An aspartate in a helical stretch of the target, a bacterial dTDP-4-dehydrorhamnose 3,5-epimerase, offers a binder both a carboxylate and backbone atoms to pair with. The binder here is a nanobody of 118 residues, numbered sequentially along its chain rather than by an antibody convention. All structures and binding outcomes below come from computer prediction, not from measurement.

Target sequence: MGSLISADDMPGVELIRLKSYPDSRGRFLETFRQNWFPGRPTMLQGNRSDSQANVLRGLHFHTKQSDYWYVPQGYVYVGLADLRRGSPTEGKIVGLELGKEDLGLYIPPGVAHGYYAPVAATMTYQVDFYYDNSDEFGVAWDDPELQIPWPLTGGAPILSDRDLANPRVAELDRETIPAYAELPACAF

Starting nanobody: QVQLQESGGGLVQAGGSLRLSCAGSGRYSEVYRNAWFRQAPGKEREFVSSINKDGSKIVYRDSVKGRFTIARDNAANAVYLQMNSLKPEDTAVYYCAAFVPYDDDAYWGQGTQVTVSS

That aspartate is the target's Asp161. In the starting model, the nanobody's CDR3 and framework Trp108 gather around it and its neighbor Arg162. The site also takes in the target's helical Leu164, Ala165 and Glu171, the strand residue Phe137, and loops bearing Tyr131, Asn133 and Pro167.

## Mutant 1: F99Y

The takeaway for F99Y is that predicted binding deteriorates sharply. The binder's Phe99, in CDR3, rests against the target's Asp161 and Arg162, while the tyrosine version cannot be placed reliably on the target. The swap adds only a hydroxyl, which may lack room or a hydrogen-bonding partner here. The starting design stays in place.

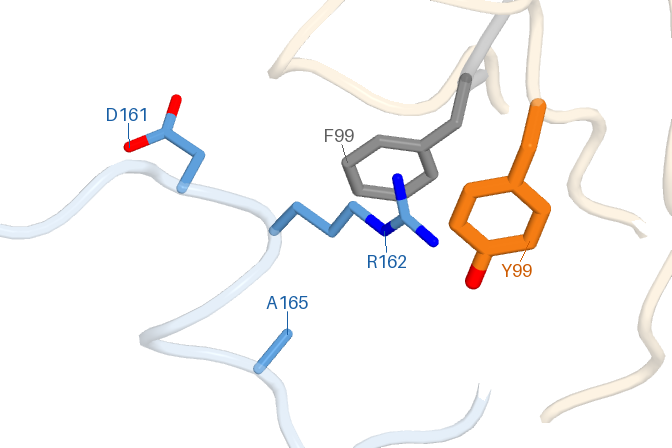
F99Y near the target's Asp161, Arg162 and Ala165, with the old side chain in gray, the new one in orange and target residues in blue. Each close-up shows one of several predicted models, with close polar atoms joined by dashes; some don't hold up in repeat predictions, and the text doesn't count them.

## Mutant 2: K57R

With K57R in place, the binder plausibly binds better, according to the prediction. Its Lys57, in CDR2, lies against the target's Phe137. Arginine keeps that contact and adds a hydrogen bond to the backbone of the target's Glu136. The charge is unchanged, so the gain probably comes from the longer reach and extra donors of the guanidinium group. K57R is carried forward.

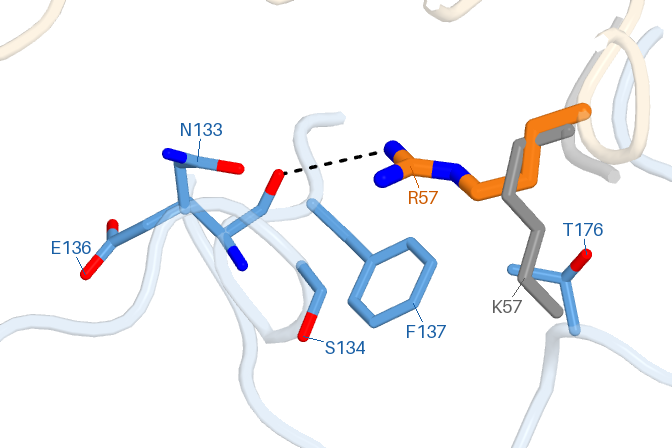
K57R with the target's Asn133, Ser134, Glu136, Phe137 and Thr176.

## Mutant 3: Y102G

Next to the best design so far, the Y102G mutant is predicted to bind far worse. The binder's Tyr102, in CDR3, leans on the target's Tyr131; with glycine, no dependable arrangement of the complex emerges. Glycine both removes the ring and frees the backbone, and either could unsettle the loop. The swap is dropped.

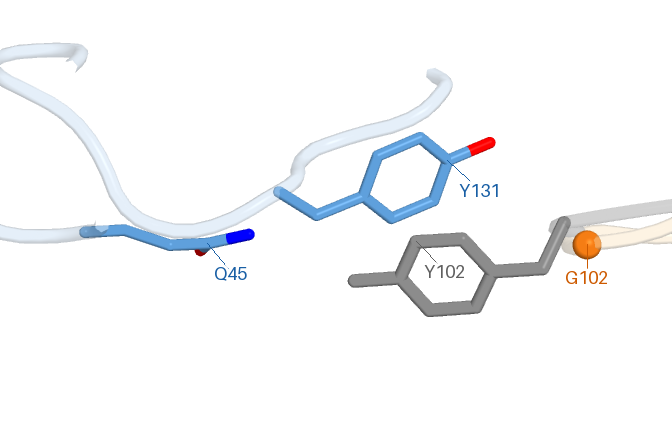
Y102G beside the target's Gln45 and Tyr131.

## Mutant 4: Y102S

For Y102S, the direction of predicted binding is steeply downward. Serine restores a side chain and a hydroxyl at binder position 102, yet the binding mode is again uncertain. Since serine is less flexible than glycine, the likelier problem in both mutants is the missing ring against the target's Tyr131. Tyrosine stays.

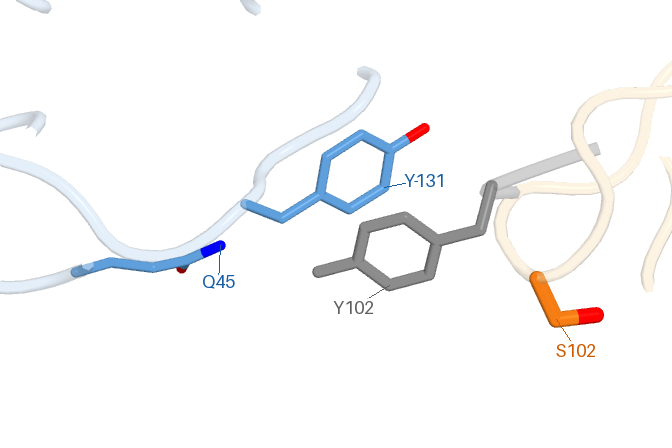
Y102S, laid onto the earlier design's pose, with the target's Gln45 and Tyr131.

## Mutant 5: Y28F, R33F, Y102G

With Y28F, R33F and Y102G together, the modelled complex seems much more loosely bound. The binder's Tyr28 and Arg33, both in CDR1, have no lasting contact with the target beforehand, and the mutant's placement is too uncertain to show what the phenylalanines do. Y102G alone already produces a large drop, so this says little about the other swaps. The set is not kept.

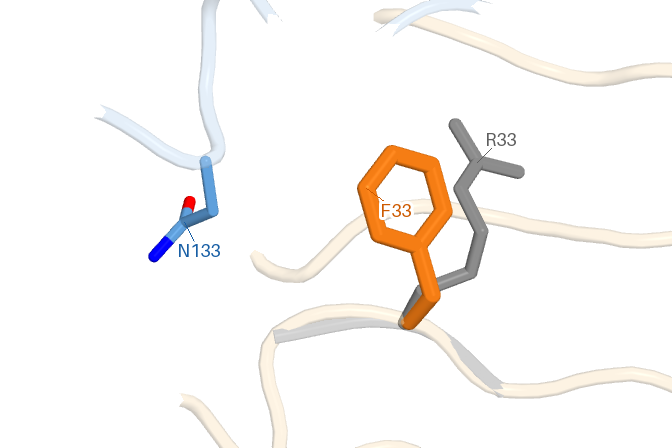
R33F, laid onto the earlier design's pose, with the target's Asn133.

## Mutant 6: F99L

F99L behaves in the prediction as a badly compromised binder. Leucine keeps binder position 99 hydrophobic, but the contacts with the target's Asp161 and Arg162 give way to an unsettled complex. Taken with the tyrosine result, this suggests that the spot needs the particular size and flat shape of phenylalanine, which is retained.

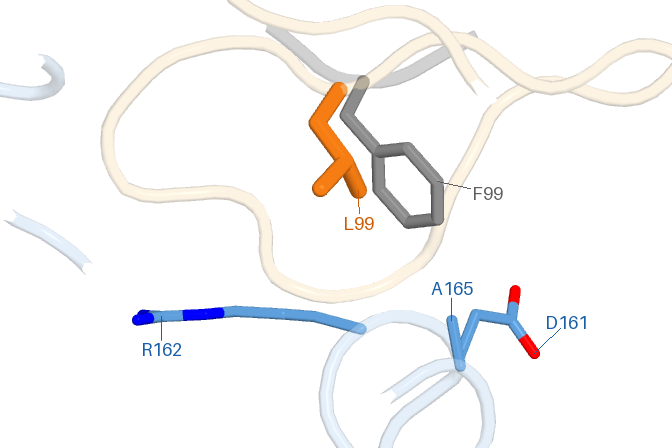
F99L near the target's Asp161, Arg162 and Ala165.

## Mutant 7: Y32L

For Y32L, the upshot is a large loss of predicted binding. The binder's Tyr32, in CDR1, sits against the target's Asn133, and the leucine mutant finds no trustworthy position on the target. A shorter, branched side chain may cover that loop amide less well than a flat ring does. The swap is discarded.

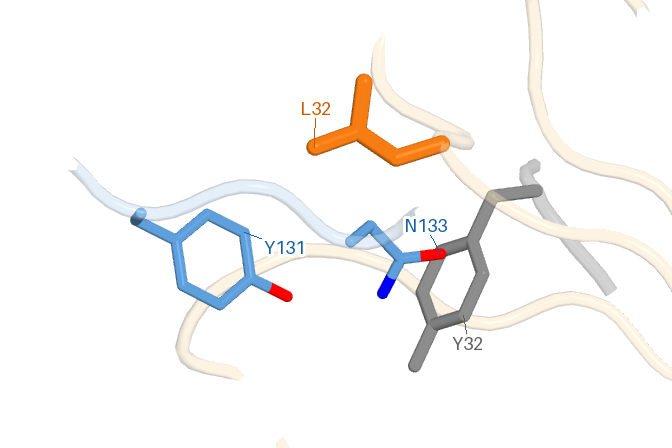
Y32L with the target's Tyr131 and Asn133.

## Mutant 8: Y32M

Once Y32M is in place, the binder is expected to bind far worse. Methionine is longer and more pliable than leucine, but it too leaves the docking unresolved where tyrosine meets the target's Asn133. Hydrophobic bulk alone appears insufficient, although these swaps cannot separate the ring's contribution from the hydroxyl's. The binder keeps Tyr32.

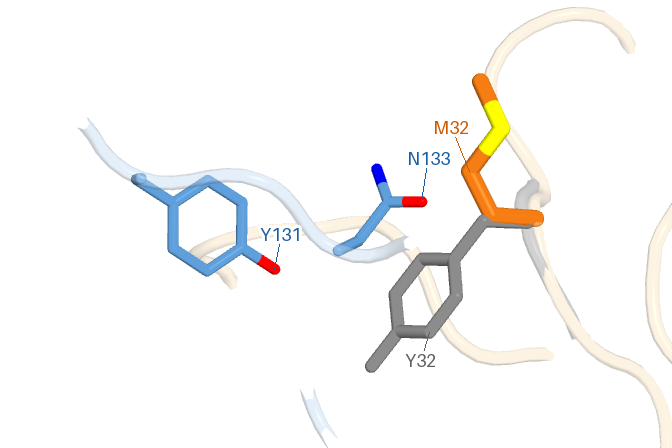
Y32M, laid onto the earlier design's pose, with the target's Tyr131 and Asn133.

## Mutant 9: F99Y, Y102E, D105E

Against the best design so far, the mutant combining F99Y, Y102E and D105E is computed to bind much more weakly. Besides replacing the binder's Phe99 and Tyr102, it lengthens Asp105, which hydrogen bonds to the backbone of the target's Asp161 despite their like charges. No reliable complex results. Added acid near an acidic residue could be unwelcome, but F99Y alone could account for the drop. None of these swaps goes forward.

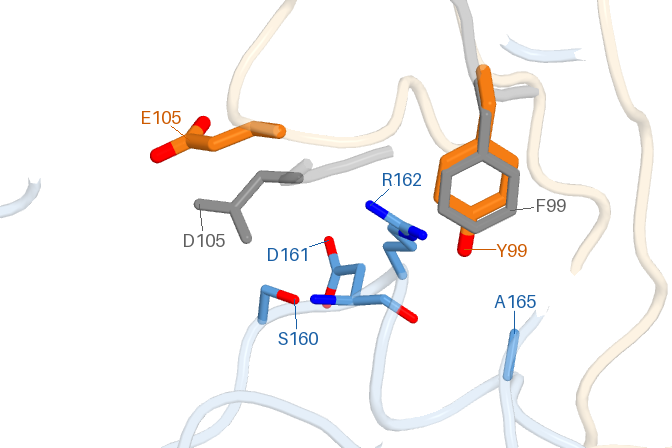
F99Y and D105E, laid onto the earlier design's pose, with the target's Ser160, Asp161, Arg162 and Ala165.

## Mutant 10: Y28F, R33M, Y102G

For Y28F with R33M and Y102G, predicted binding points downward. This time the complex can be read. The binder's Phe28 makes no persistent contact, Met33 grazes the target's Ala165, and Gly102 only brushes the target's Tyr131. The binder's Pro101 also loses its contact with that tyrosine, and Arg57 loses its hydrogen bond to the target's Glu136.

The decline is milder than with Y102G alone, so the CDR1 swaps may partly compensate. The contacts do not explain why the version with Phe33 fares worse. The best design so far is unchanged.

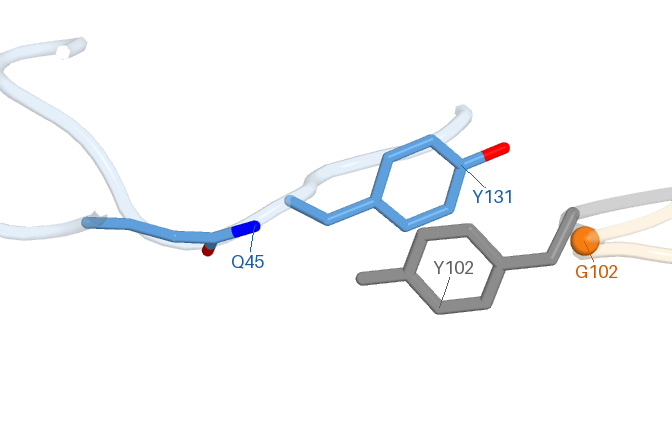
Y102G with the target's Gln45 and Tyr131.

## Mutant 11: Y28F, R33F, D103N

With Y28F, R33F and D103N, the predicted complex seems much more tightly bound. Where the binder's Arg33 had no stable contact, Phe33 settles against the target's Arg162 and Ala165. Binder positions 28 and 103 make no lasting contact before or after, and Asp105 gives up its hydrogen bond and packing with the target's Asp161.

A neutral ring plausibly suits a methyl group and an arginine side chain better than another positive charge does. Still, no mutant isolates R33F, and D103N removes a CDR3 charge that could matter indirectly. Mutant 5 has the same CDR1 swaps but lacks Tyr102 and D103N, so their value evidently depends on context. All three swaps join K57R in the best design so far.

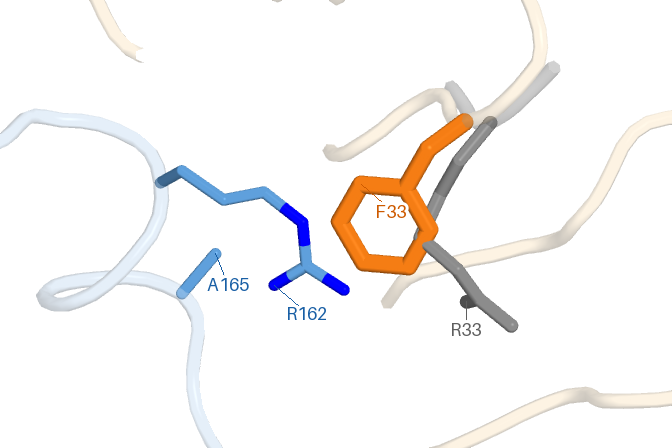
R33F with the target's Arg162 and Ala165.

## Mutant 12: Y32N, A35S, A106P

The mutant carrying Y32N, A35S and A106P is modelled as a severely weakened binder. Beforehand, the binder's Tyr32 meets the target's Asn133, Ala35 lightly touches the target's Ala165, and Ala106 makes a backbone hydrogen bond to the target's Asp161. Afterward, its position on the target is uncertain. Proline has no amide hydrogen to donate, and asparagine removes the ring at position 32, but the blame cannot be divided. The set is left behind.

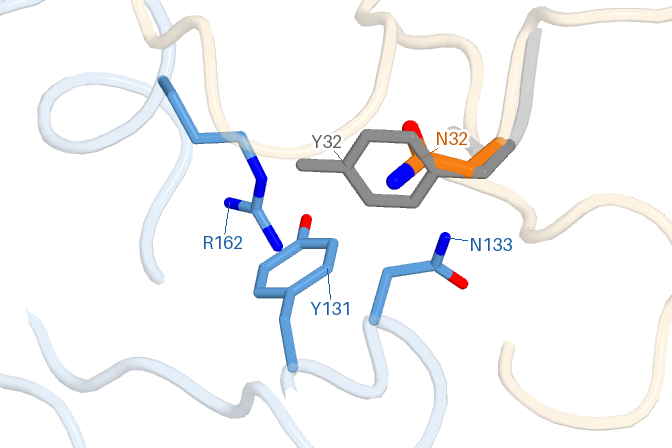
Y32N, laid onto the earlier design's pose, with the target's Tyr131, Asn133 and Arg162.

## Mutant 13: F99P

The result for F99P is that computed binding falls steeply. Proline takes away the ring facing the target's Asp161 and Arg162 and constrains the binder's CDR3 backbone, and no credible complex is found. As with tyrosine and leucine, a poor match to the space phenylalanine fills is a reasonable reading. Phe99 stays.

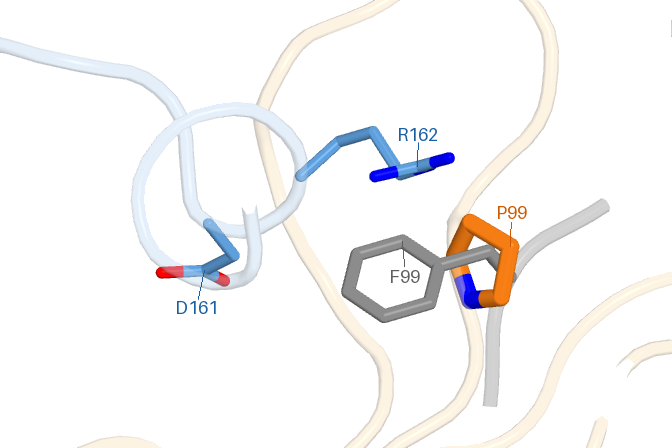
F99P, laid onto the earlier design's pose, with the target's Asp161 and Arg162.

## Mutant 14: P101A

With P101A, the prediction is that the binder plausibly binds worse. Both proline and alanine at this CDR3 position touch the target's Tyr131, so the contacts do not explain the loss. Proline may offer more surface, or may steady the loop that presents the binder's Tyr102. It is retained.

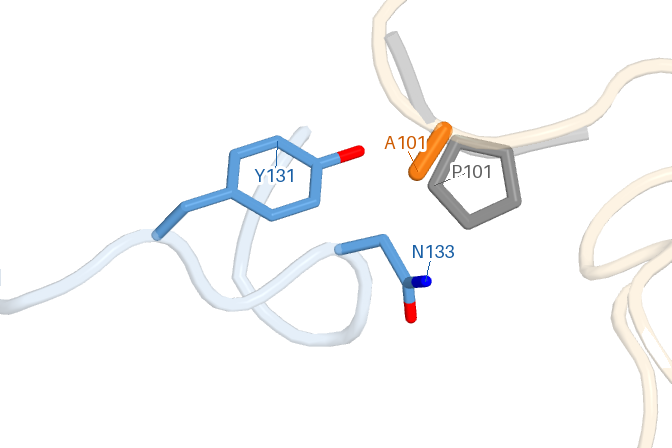
P101A with the target's Tyr131 and Asn133.

## Mutant 15: V59R

Compared with the best design so far, the V59R mutant is expected to bind far worse. The binder's Val59, in CDR2, rests on the target's Pro167. Arginine keeps that contact and adds a hydrogen bond to the backbone of the target's Ala165. The binder's Asp104 gains a salt bridge to the target's Arg162 while nearing the like-charged Asp163, and the binder's Asp105 regains its hydrogen bond to the target's Asp161.

However, the binder's Phe33, Phe37 and Phe47 lose their contacts with the target's Arg162, Leu164 and Ala165, respectively. The long side chain seems to shift the interface, trading nonpolar packing for polar bonds that do not make up for it. Valine stays.

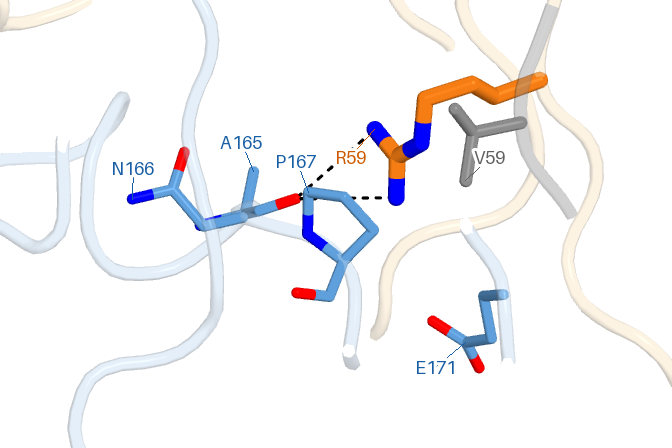
V59R with the target's Ala165, Asn166, Pro167 and Glu171.

## The resulting design

The best design overall is mutant 11, which carries Y28F, R33F, K57R and D103N. It is predicted to bind far better than the start, with a confidently modelled interface. Its Arg57 still lies against the target's Phe137, although the hydrogen bond to Glu136 is not a feature of this final model.

Final nanobody: QVQLQESGGGLVQAGGSLRLSCAGSGRFSEVYFNAWFRQAPGKEREFVSSINKDGSRIVYRDSVKGRFTIARDNAANAVYLQMNSLKPEDTAVYYCAAFVPYNDDAYWGQGTQVTVSS

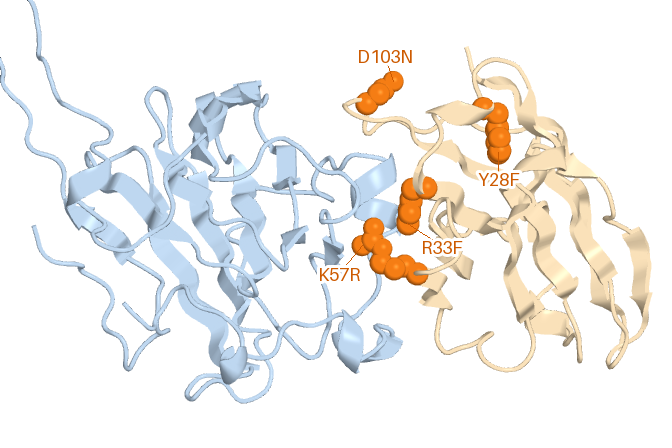
The whole final complex, with the target in pale blue, the binder in pale orange and the side chains that differ from the start as orange spheres.

## What this target wants

The predictions favor aromatic cover across the target's helical stretch from Asp161 to Ala165. Binder position 99 prefers phenylalanine to every replacement tried, framework Phe37 and Phe47 extend the cover, and Phe33 adds to it as part of a favorable set with Phe28 and Asn103. On the target's loops, the predictions favor the binder's Tyr32 at Asn133, Pro101 and Tyr102 at Tyr131, and compact Val59 at Pro167. Arginine is preferred to lysine at binder position 57, beside the target's Phe137.

Polar anchors persist in the final model, though none is tested alone. The binder's Asp104 backbone, Ala106 backbone and Trp108 hydrogen bond to the target's Asp161, and its Arg61 and Asp62 engage the target's Glu171.

The predictions argue against removing the rings at binder positions 32, 99 and 102, adding a hydroxyl at 99, relaxing Pro101 to alanine, or placing arginine at 59. On this surface, they favor a new hydrogen bond only when the surrounding nonpolar contacts survive.